# Shaping a minibinder against the flagellar protein FlgN

The target is the flagellar protein FlgN from Alkalimarinus, and the starting design is an 88-residue minibinder with three helices. All structures and effects on binding described here are computed predictions, with no laboratory measurement behind them.

Target sequence: MPLSVDRLKTLLQDDIKDLTKLSEILNKERTALKERSNTAIQTLASEKSTCIKSIEYRAKEKAKMFVDAGYQIKKGEFEKAIAEIQDPSLQALWRKVNIGLRFCQDQNTINGKVVSHSLKRVNKLMDIVRGQHNKPNLYGSSGKENSFGGLNSIAKA

Starting design: MDLEDLLDFIEDEKILLIFESLLFFILGAAMFAQGDLDEDEFRRYRRLFRRYRRQARRDGFFDDDDDFEDEFEDFFDYLERNSRRRRR

Predicted starting complex, target first:
Amino acid sequence: MPLSVDRLKTLLQDDIKDLTKLSEILNKERTALKERSNTAIQTLASEKSTCIKSIEYRAKEKAKMFVDAGYQIKKGEFEKAIAEIQDPSLQALWRKVNIGLRFCQDQNTINGKVVSHSLKRVNKLMDIVRGQHNKPNLYGSSGKENSFGGLNSIAKA
Amino acid sequence: MDLEDLLDFIEDEKILLIFESLLFFILGAAMFAQGDLDEDEFRRYRRLFRRYRRQARRDGFFDDDDDFEDEFEDFFDYLERNSRRRRR
């Protein structure tokens, strides 16, 4: 089944819109995290979840289009396929998606660090409030970095 | 950049959402301890936390050492008991 260039352009245009929206959400999220605005954190997390679901759905559709066209889903194949089509407007759309994604990745790294530091601080405060600072067996085990392993991976990226 | 990079970013964002949800619940507990939330609002936060806890376990988070998750629940229980004693 041949690759539909017009459909691919539409999907990339929608990706650009959602990545732009996501970048705005991530900026507001960082402020909400720093200010500890509980309502804003919840609202922005919900908006973010909806936004990434749309991006994910289109990514899966693009992957299906490529498999149906005889490509493999592996590193470099999508970029190679876009280059082989030799459509400058398609290449420009893909470049804009890459720029938007990289910006969102950079913001996500910053936000991940803010969340990680906030959670570690709150864990210590919970121990103090309960008086568990005076109970050695609970004090040491609750603060291990392994509890934040997935978040550390995001922050290091 | 490739489709794999986009899908990897989506997975990272889902992980961040889990930890942001934990922070949201902890901030709610702090507000309750300071008297900024009533007991009904705190019960709502606790119900949401239990739902997220079940989902996080289903998704493979907080595996062998999920003491962190259980300590949040123990802390919420402590706060609720402490609030009842203050009210008598």
């Amino acid at each position: 089944m041949p690759l539909s260039v017009d459909r691919l352009k539409t999907l990339l245009q929608d990706d650009i819109k959602d990545l732009t929206k996501l970048s705005e959400i991530l900026n507001k999220e960082r402020t909400a995290l720093k200010e500890r605005s509980n309502t804003a954190i919840q609202t922005l997390a919900s908006e973010k979840s909806t936004c990434i679901k749309s991006i994910e759905y289109r990514a899966k559709e693009k992957a299906k289009m490529f498999v149906d066209a005889g490509y493999q889903i592996k590193k470099g194949e999508f970029e190679k396929a876009i280059a082989e089509i030799q459509d400058p407007s398609l290449q420009a759309l893909w470049r804009k998606v890459n720029i938007g994604l990289r910006f969102c990745q950079d913001q996500n790294t910053i936000n991940g660090k803010v969340v990680s530091h906030s959670l570690k601080r709150v864990n210590k405060l919970m121990d103090i409030v309960r008086g568990q600072h005076n109970k050695p067996n609970l004090y040491g085990s609750s603060g291990k970095e392994n509890s934040f392993g997935g978040l550390n991976s995001i922050a290091k990226a | 950049m490739d489709l794999e990079d986009l899908l990897d970013f989506i997975e990272d964002e889902k992980i961040l959402l889990i930890f942001e949800s934990l922070l949201f619940f902890i901030l709610g507990a702090a507000m309750f301890a300071q008297g900024d939330l009533d007991e009904d609002e705190f019960r709502r936060y606790r119900r949401l936390f239990r739902r997220y806890r079940r989902q996080a376990r289903r998704d493979g988070f907080f595996d062998d050492d999920d003491d962190f998750e259980d300590e949040f629940e123990d802390f919420f229980d402590y706060l609720e008991r402490n609030s009842r004693r203050r009210r008598r």

The binder's first helix supplies most of the interface. Its Phe9 sits among target Leu22, Leu101, Cys104, Gln105 and Asn108, while its Glu13 and Glu20 form salt bridges with target Lys48, close to the acidic target Glu29. The second helix offers a hydrogen bond to target Asn38, and the third rests against target Met126, Val129, Arg130 and Phe148.

Each round makes replacements in the binder and is compared with the baseline, the best design so far.

## The first helix and its flanking contacts

Q: What do Phe9→Met and Tyr45→Asn do in round 1?

A: The design ranks far lower, and it has no reliable pose. Flexible methionine replaces the ring beside target Leu22 and Leu101, and asparagine may be too short to reach target Asn38 from the second helix. Either could explain the drop.

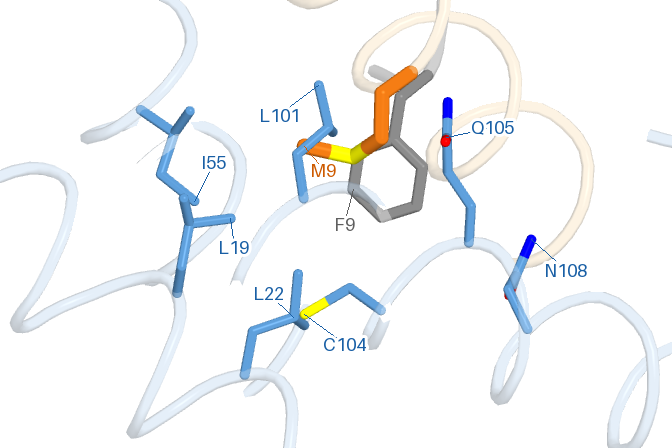
Phe9→Met, with the old side chain in gray, the new one in orange and target residues, including Leu22 and Leu101, in blue. Dashes in these pictures mark polar contacts in a single prediction; the text counts only contacts that most of the models share.

Q: How does round 2 fare with Met1→Pro, Phe9→Leu, Leu16→Phe and Phe24→Leu?

A: Predicted affinity falls sharply. In the baseline, Met1 and Phe9 touch target Leu101, Leu16 meets target Val115, and Phe24 lies against target Asn38 and Gln42. The new side chains are still nonpolar, which suggests that shape matters, but the variant's placement is too uncertain to show how.

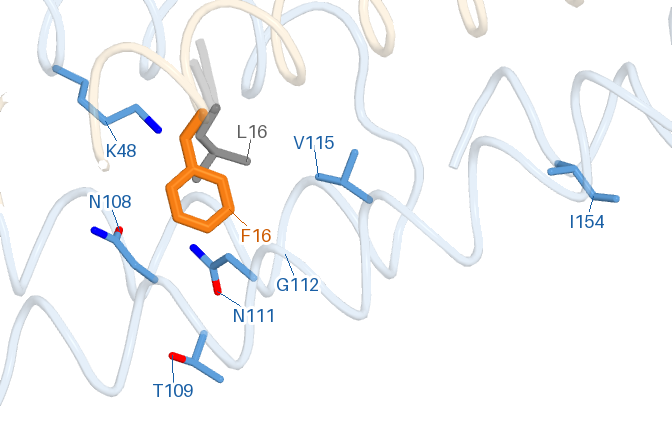
Leu16→Phe near target Asn111, Gly112 and Val115.

Q: What comes of Leu16→Gln and Tyr78→Phe in round 3?

A: The design ranks about the same, so the baseline stays. Gln16 gives up leucine's contact with target Val115 and only grazes its surroundings. On the third helix, phenylalanine still touches target Val129 but lacks the hydroxyl that bonded to its backbone. Elsewhere, packing is gained at target Phe148 and lost at target Gly150 and Ile154, so the changes may offset one another.

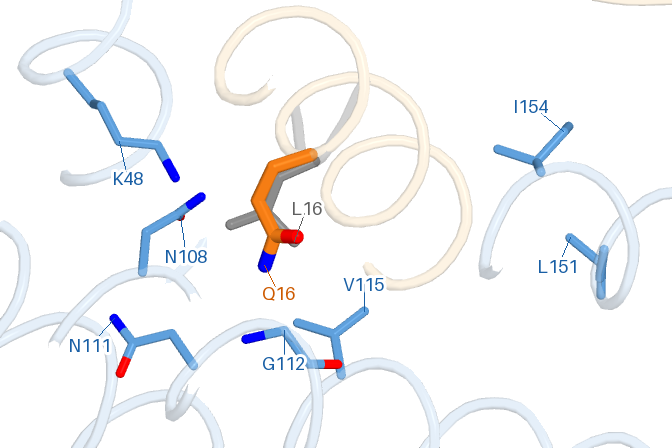
Leu16→Gln beside target Lys48, Asn108 and Val115.

Q: Round 4 combines Asp2→Trp with Phe9→Tyr. What happens?

A: Predicted affinity is lower, and no dependable pose emerges. Binder Asp2, in the opening loop, hydrogen-bonds to the backbone of target Gly76 and Phe78, an arrangement that bulky tryptophan may disrupt. Tyrosine also brings a hydroxyl into the partly nonpolar site around position 9.

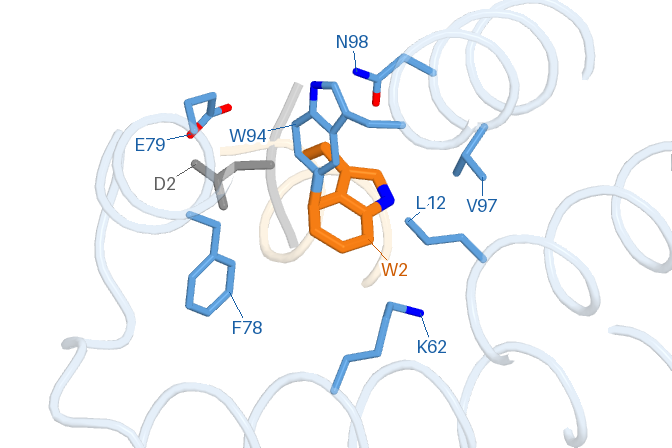
Asp2→Trp near target Lys62, Phe78 and Trp94.

Q: And Phe9→Tyr with Leu17→Met, in round 5?

A: This ranks lower, with its placement unresolved. Binder Leu17 originally lies along target Ala45, Lys48, Ser49 and Ile52, where methionine may fit less snugly. Every variant so far that alters Phe9 has dropped, hinting that its site prefers a plain aromatic ring, although none changes it alone.

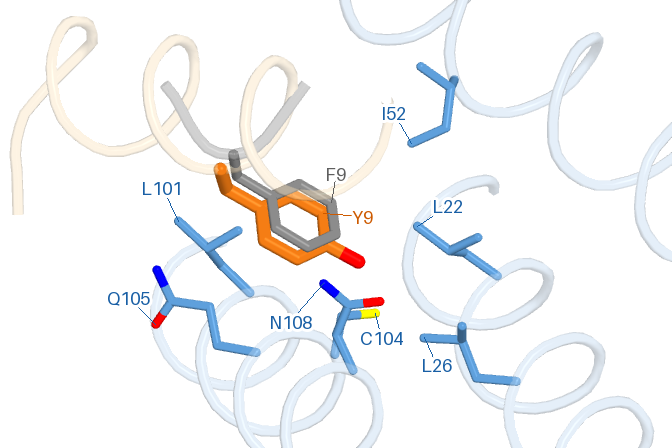
Phe9→Tyr among target Leu22, Leu101 and Cys104.

## Around target Asn38, Leu119 and Met126

Q: Where do Leu27→Val and Tyr45→Ile leave the design in round 6?

A: It ranks lower. In the baseline, Leu27 leans on target Arg36 and Tyr45 bonds to target Asn38. The new contacts are uncertain, but valine has less reach, and isoleucine's side chain cannot form a hydrogen bond.

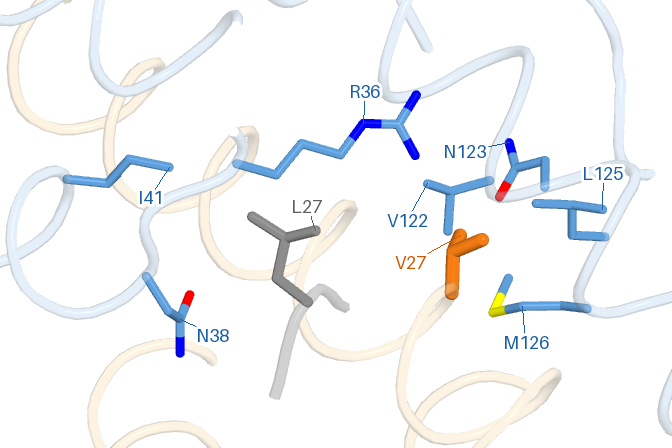
Leu27→Val, laid onto the earlier design's pose, near target Arg36, Asn38 and Val122.

Q: What follows from Leu22→Ala and Phe75→Glu in round 7?

A: Predicted affinity falls, and the binder cannot be placed with confidence. Binder Leu22 only brushes target Leu119, whereas Phe75 covers target Met126, Val129 and Arg130. Glutamate could in principle pair with the arginine, but it probably suits the nonpolar neighbours poorly.

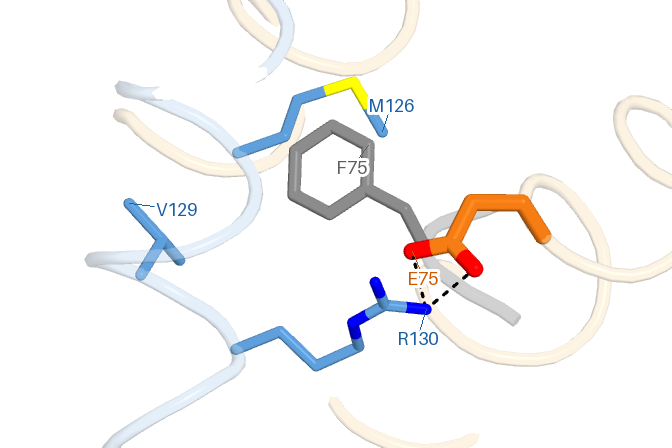
Phe75→Glu beside target Met126, Val129 and Arg130.

Q: Round 8 brings Leu7→Tyr, Leu23→Ile, Phe68→Tyr and Glu71→Asn. How does it compare?

A: It ranks lower than the baseline. Leu7 originally meets target Ala59, Leu23 meets target Ser118 and Leu119, and Phe68 meets target Phe148, while Glu71 is peripheral. Isoleucine and asparagine favor helices less than the residues they replace, which may matter, but without a trustworthy pose the cause stays open.

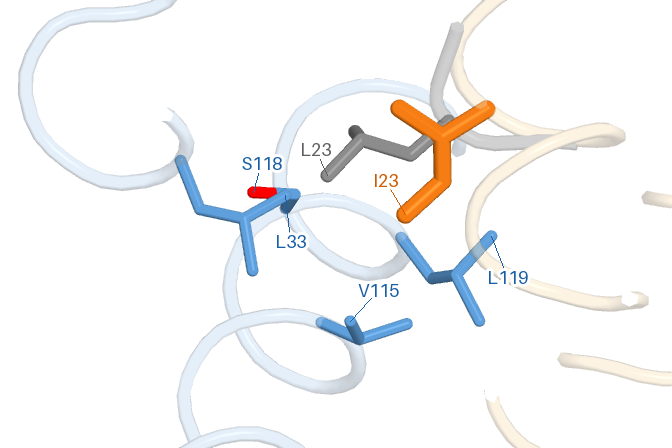
Leu23→Ile near target Leu33, Ser118 and Leu119.

Q: What is the effect of Met1→Asn, Phe19→Leu, Phe68→Glu and Tyr78→Phe in round 9?

A: Predicted affinity is lower, and the pose is in doubt. Polar side chains replace Met1, beside target Leu101, and Phe68, beside target Phe148. Position 19 loses the ring that lay against target Leu119 and Phe148, and position 78 loses its hydroxyl. Reduced nonpolar packing is a plausible cause.

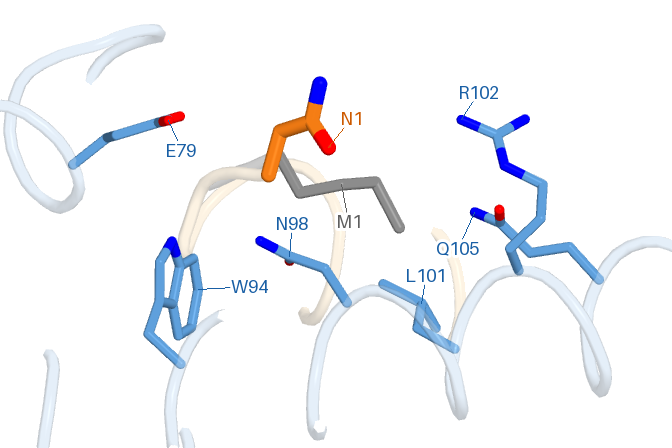
Met1→Asn near target Glu79, Asn98 and Leu101.

Q: How do Ala30→Tyr and Phe75→Ile fare in round 10?

A: Predicted affinity rises, and both replacements enter the baseline. Ala30, late in the first helix, had no lasting contact, but tyrosine reaches target Leu125 and Met126. Ile75 retains only target Arg130 among phenylalanine's partners, and binder Leu27 gains contact with target Asn38. The new ring may take over coverage of this nonpolar patch, though neither replacement is tested separately.

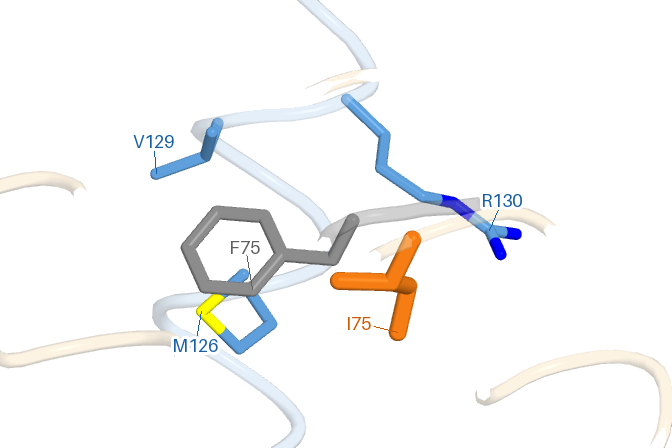
Phe75→Ile beside target Met126, Val129 and Arg130.

## Along the first helix, from the opening loop to target Lys48

Q: What happens with Leu16→Met and Glu20→Ala in round 11?

A: The design ranks far lower and lacks a settled pose. Methionine alters the side chain facing target Val115. Alanine removes a negative charge near target Glu29, but also the salt bridge to target Lys48. Leaving those charged residues without a polar partner at position 20 may be costly.

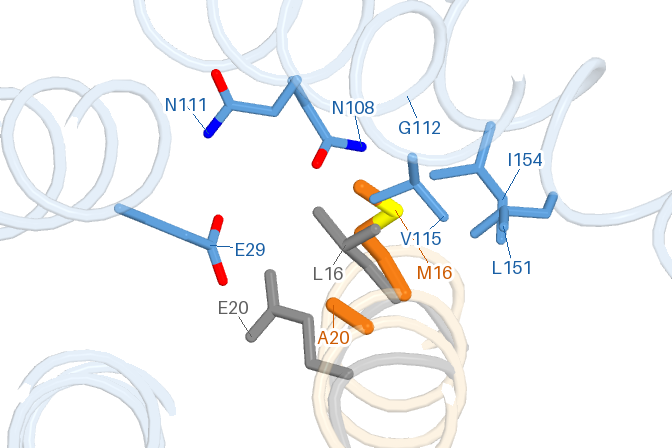
Leu16→Met and Glu20→Ala near target Glu29, Gly112 and Val115.

Q: Round 12 makes Glu4→Leu, Ile15→Val, Leu23→Phe and Phe68→Met. With what result?

A: Predicted affinity falls steeply. In the baseline, Glu4 bonds to the backbone of target Lys75, Ile15 touches target Ile154, Leu23 sits against target Ser118 and Leu119, and Phe68 meets target Phe148. Lost contacts or crowding at position 23 could be responsible, but the variant's pose is too doubtful to tell.

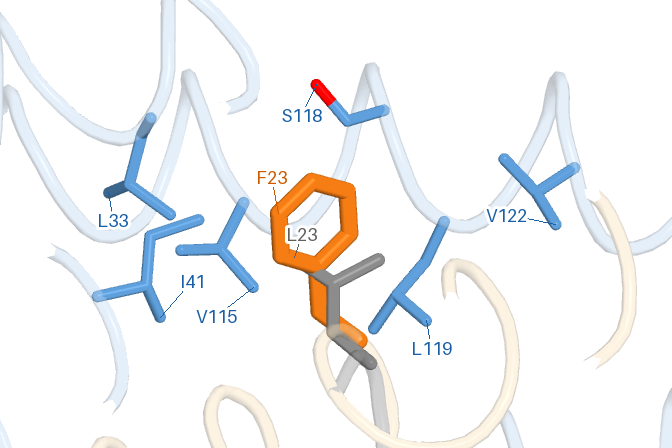
Leu23→Phe among target Leu33, Ser118, Leu119 and Val122.

Q: What do Leu7→Phe and Asn82→Glu do in round 13?

A: The design ranks higher and becomes the baseline. Where leucine touched only target Ala59, Phe7 spreads across target Ala59, Lys60 and Ala63. Small alanines plausibly leave room for a flat ring. Nearby, binder Leu6 moves from target Ile55 to Ala59, and binder Glu4 loses its hydrogen bond. Position 82, on the third helix, makes no persistent contact before or after, though a contribution from its charge cannot be excluded.

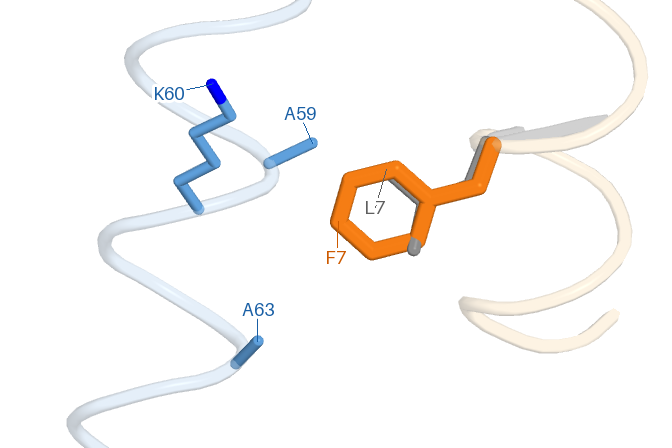
Leu7→Phe beside target Ala59, Lys60 and Ala63.

Q: How does round 14 turn out with Asp2→Gln, Glu4→Tyr, Met31→Asn and Asp74→Gln?

A: Predicted affinity is much lower, with no convincing placement. Binder Glu4, Met31 and Asp74 only skim the target, whereas Asp2 hydrogen-bonds to the backbone of target Gly76, Glu77 and Phe78. A short carboxylate suits backbone amides, so its loss is a likely contributor, although it is not isolated here.

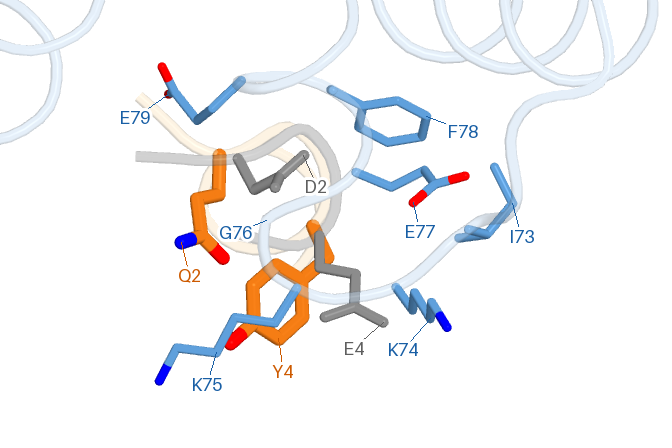
Asp2→Gln and Glu4→Tyr beside the target stretch from Ile73 to Glu79.

Q: What about Asp2→Tyr, Glu13→Val, Leu17→Asp and Phe68→Ser in round 15?

A: The design ranks lower, and its pose shifts. Tyr2 trades the backbone bonds for hydrogen bonds to target Asp15 and Lys62. Val13 keeps its packing but loses the salt bridge to target Lys48 and the bond to target Asn108. Asp17 pairs with that lysine instead, giving up leucine's packing and approaching the like charge of target Glu29. Ser68 loses a faint contact with target Ser147. The new polar links apparently fail to make up for what is lost.

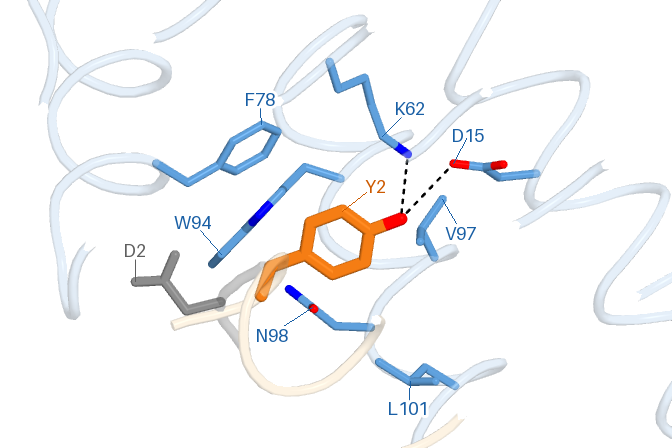
Asp2→Tyr near target Asp15, Lys62 and Phe78.

## Target Glu29 and the surfaces on either side

Q: Round 16 introduces Glu20→Gln, Leu27→Gln, Ile75→Leu and Tyr78→Phe. What is the outcome?

A: Predicted affinity is higher, and all four replacements carry forward. Gln20 exchanges a salt bridge for hydrogen bonds to both target Glu29 and Lys48, probably easing repulsion while keeping a polar partner in place. Gln27 bonds to target Asn38 and leaves target Arg36. Leu75 adds target Met126 and Phe148 to its contacts, while binder Phe78 gives up target Val129 and reaches target His133. The gain belongs to the group as a whole.

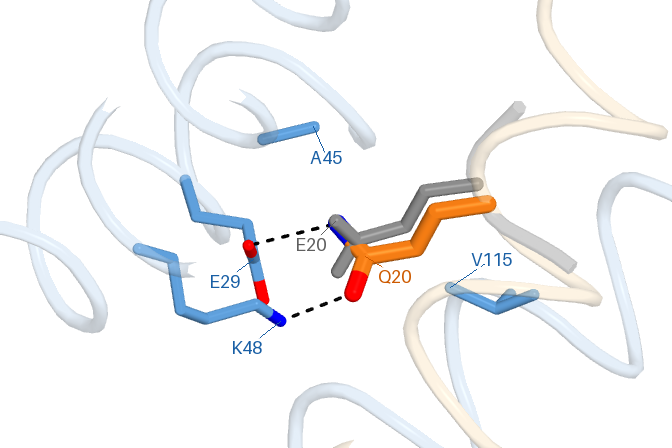
Glu20→Gln beside target Glu29 and Lys48.

Q: What comes of Gln20→Lys and Phe68→Met in round 17?

A: The design ranks far lower, and its pose is unreliable. Lysine might attract target Glu29, but it would bring a positive charge near target Lys48, where neutral glutamine bonded to both. Binder Phe68 has only a glancing contact with target Phe148 in this baseline, so position 20 is the likelier cause, though Phe68→Met also accompanied the steep fall in round 12.

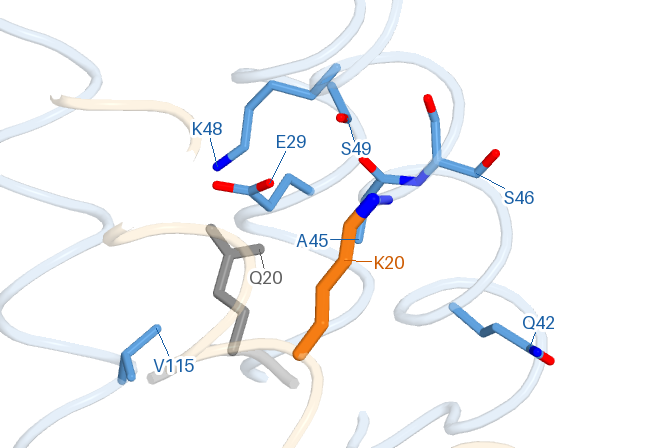
Gln20→Lys, laid onto the earlier design's pose, near target Glu29 and Lys48.

Q: How do Leu3→Val, Phe7→Asp, Ile10→Arg and Phe72→Trp fare in round 18?

A: Predicted affinity falls a long way, and the new contacts cannot be established. Charges replace Phe7, over target Ala59 and Ala63, and Ile10, against target Ile55 and Glu56, probably disrupting the helix's nonpolar face. Valine also shortens the side chain beside target Lys62 and Phe78, while tryptophan enlarges the one beside target Phe148.

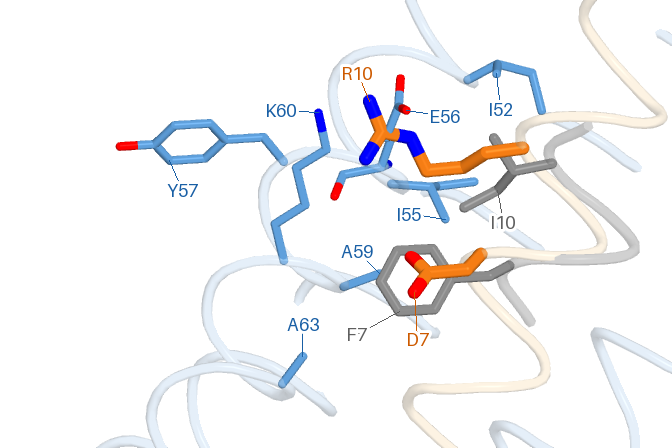
Ile10→Arg and Phe7→Asp, laid onto the earlier design's pose, near target Ile55, Glu56 and Ala59.

## The whole interface

The best design comes from round 16. It ranks far higher than the start and has a confidently predicted interface. Relative to the start, it carries Leu7→Phe, Glu20→Gln, Leu27→Gln, Ala30→Tyr, Phe75→Leu, Tyr78→Phe and Asn82→Glu.

Final design: MDLEDLFDFIEDEKILLIFQSLLFFIQGAYMFAQGDLDEDEFRRYRRLFRRYRRQARRDGFFDDDDDFEDEFEDLFDFLERESRRRRR

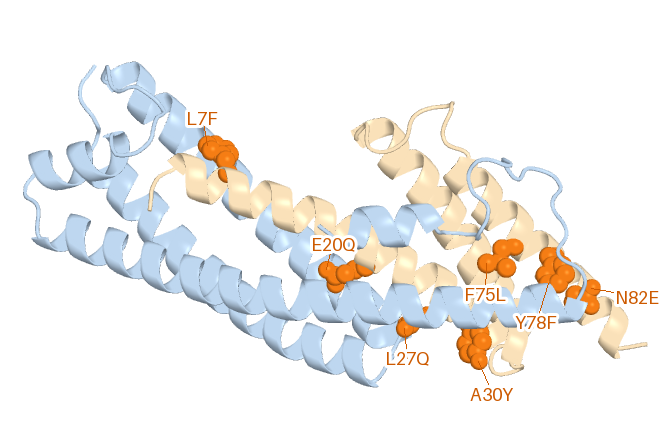
The final complex, with the target in pale blue, the binder in pale orange and side chains that differ from the start as orange spheres.

Because every round combines replacements, preferences at single positions are inferences. The predictions favor a long first helix with aromatic rings toward both ends: Phe7 over target Ala59 and Ala63, Phe9 beside target Leu22 and Leu101, and Tyr30 on target Leu125 and Met126. Between them, binder Ile10, Leu17, Phe19 and Leu23 supply nonpolar packing, and the third helix adds Leu75 and Phe78 around target Arg130.

They also favor well-matched polar groups: Asp2 against the target backbone at Gly76 and Phe78, Glu13 at target Lys48 and Asn108, neutral Gln20 between target Glu29 and Lys48, and Gln27 and Tyr45 at target Asn38. They disfavor designs that replace Asp2, Phe9 or Tyr45, reshape Leu23, put alanine or lysine at position 20, or bring charge into the binder's packing positions 7, 10, 17 and 75.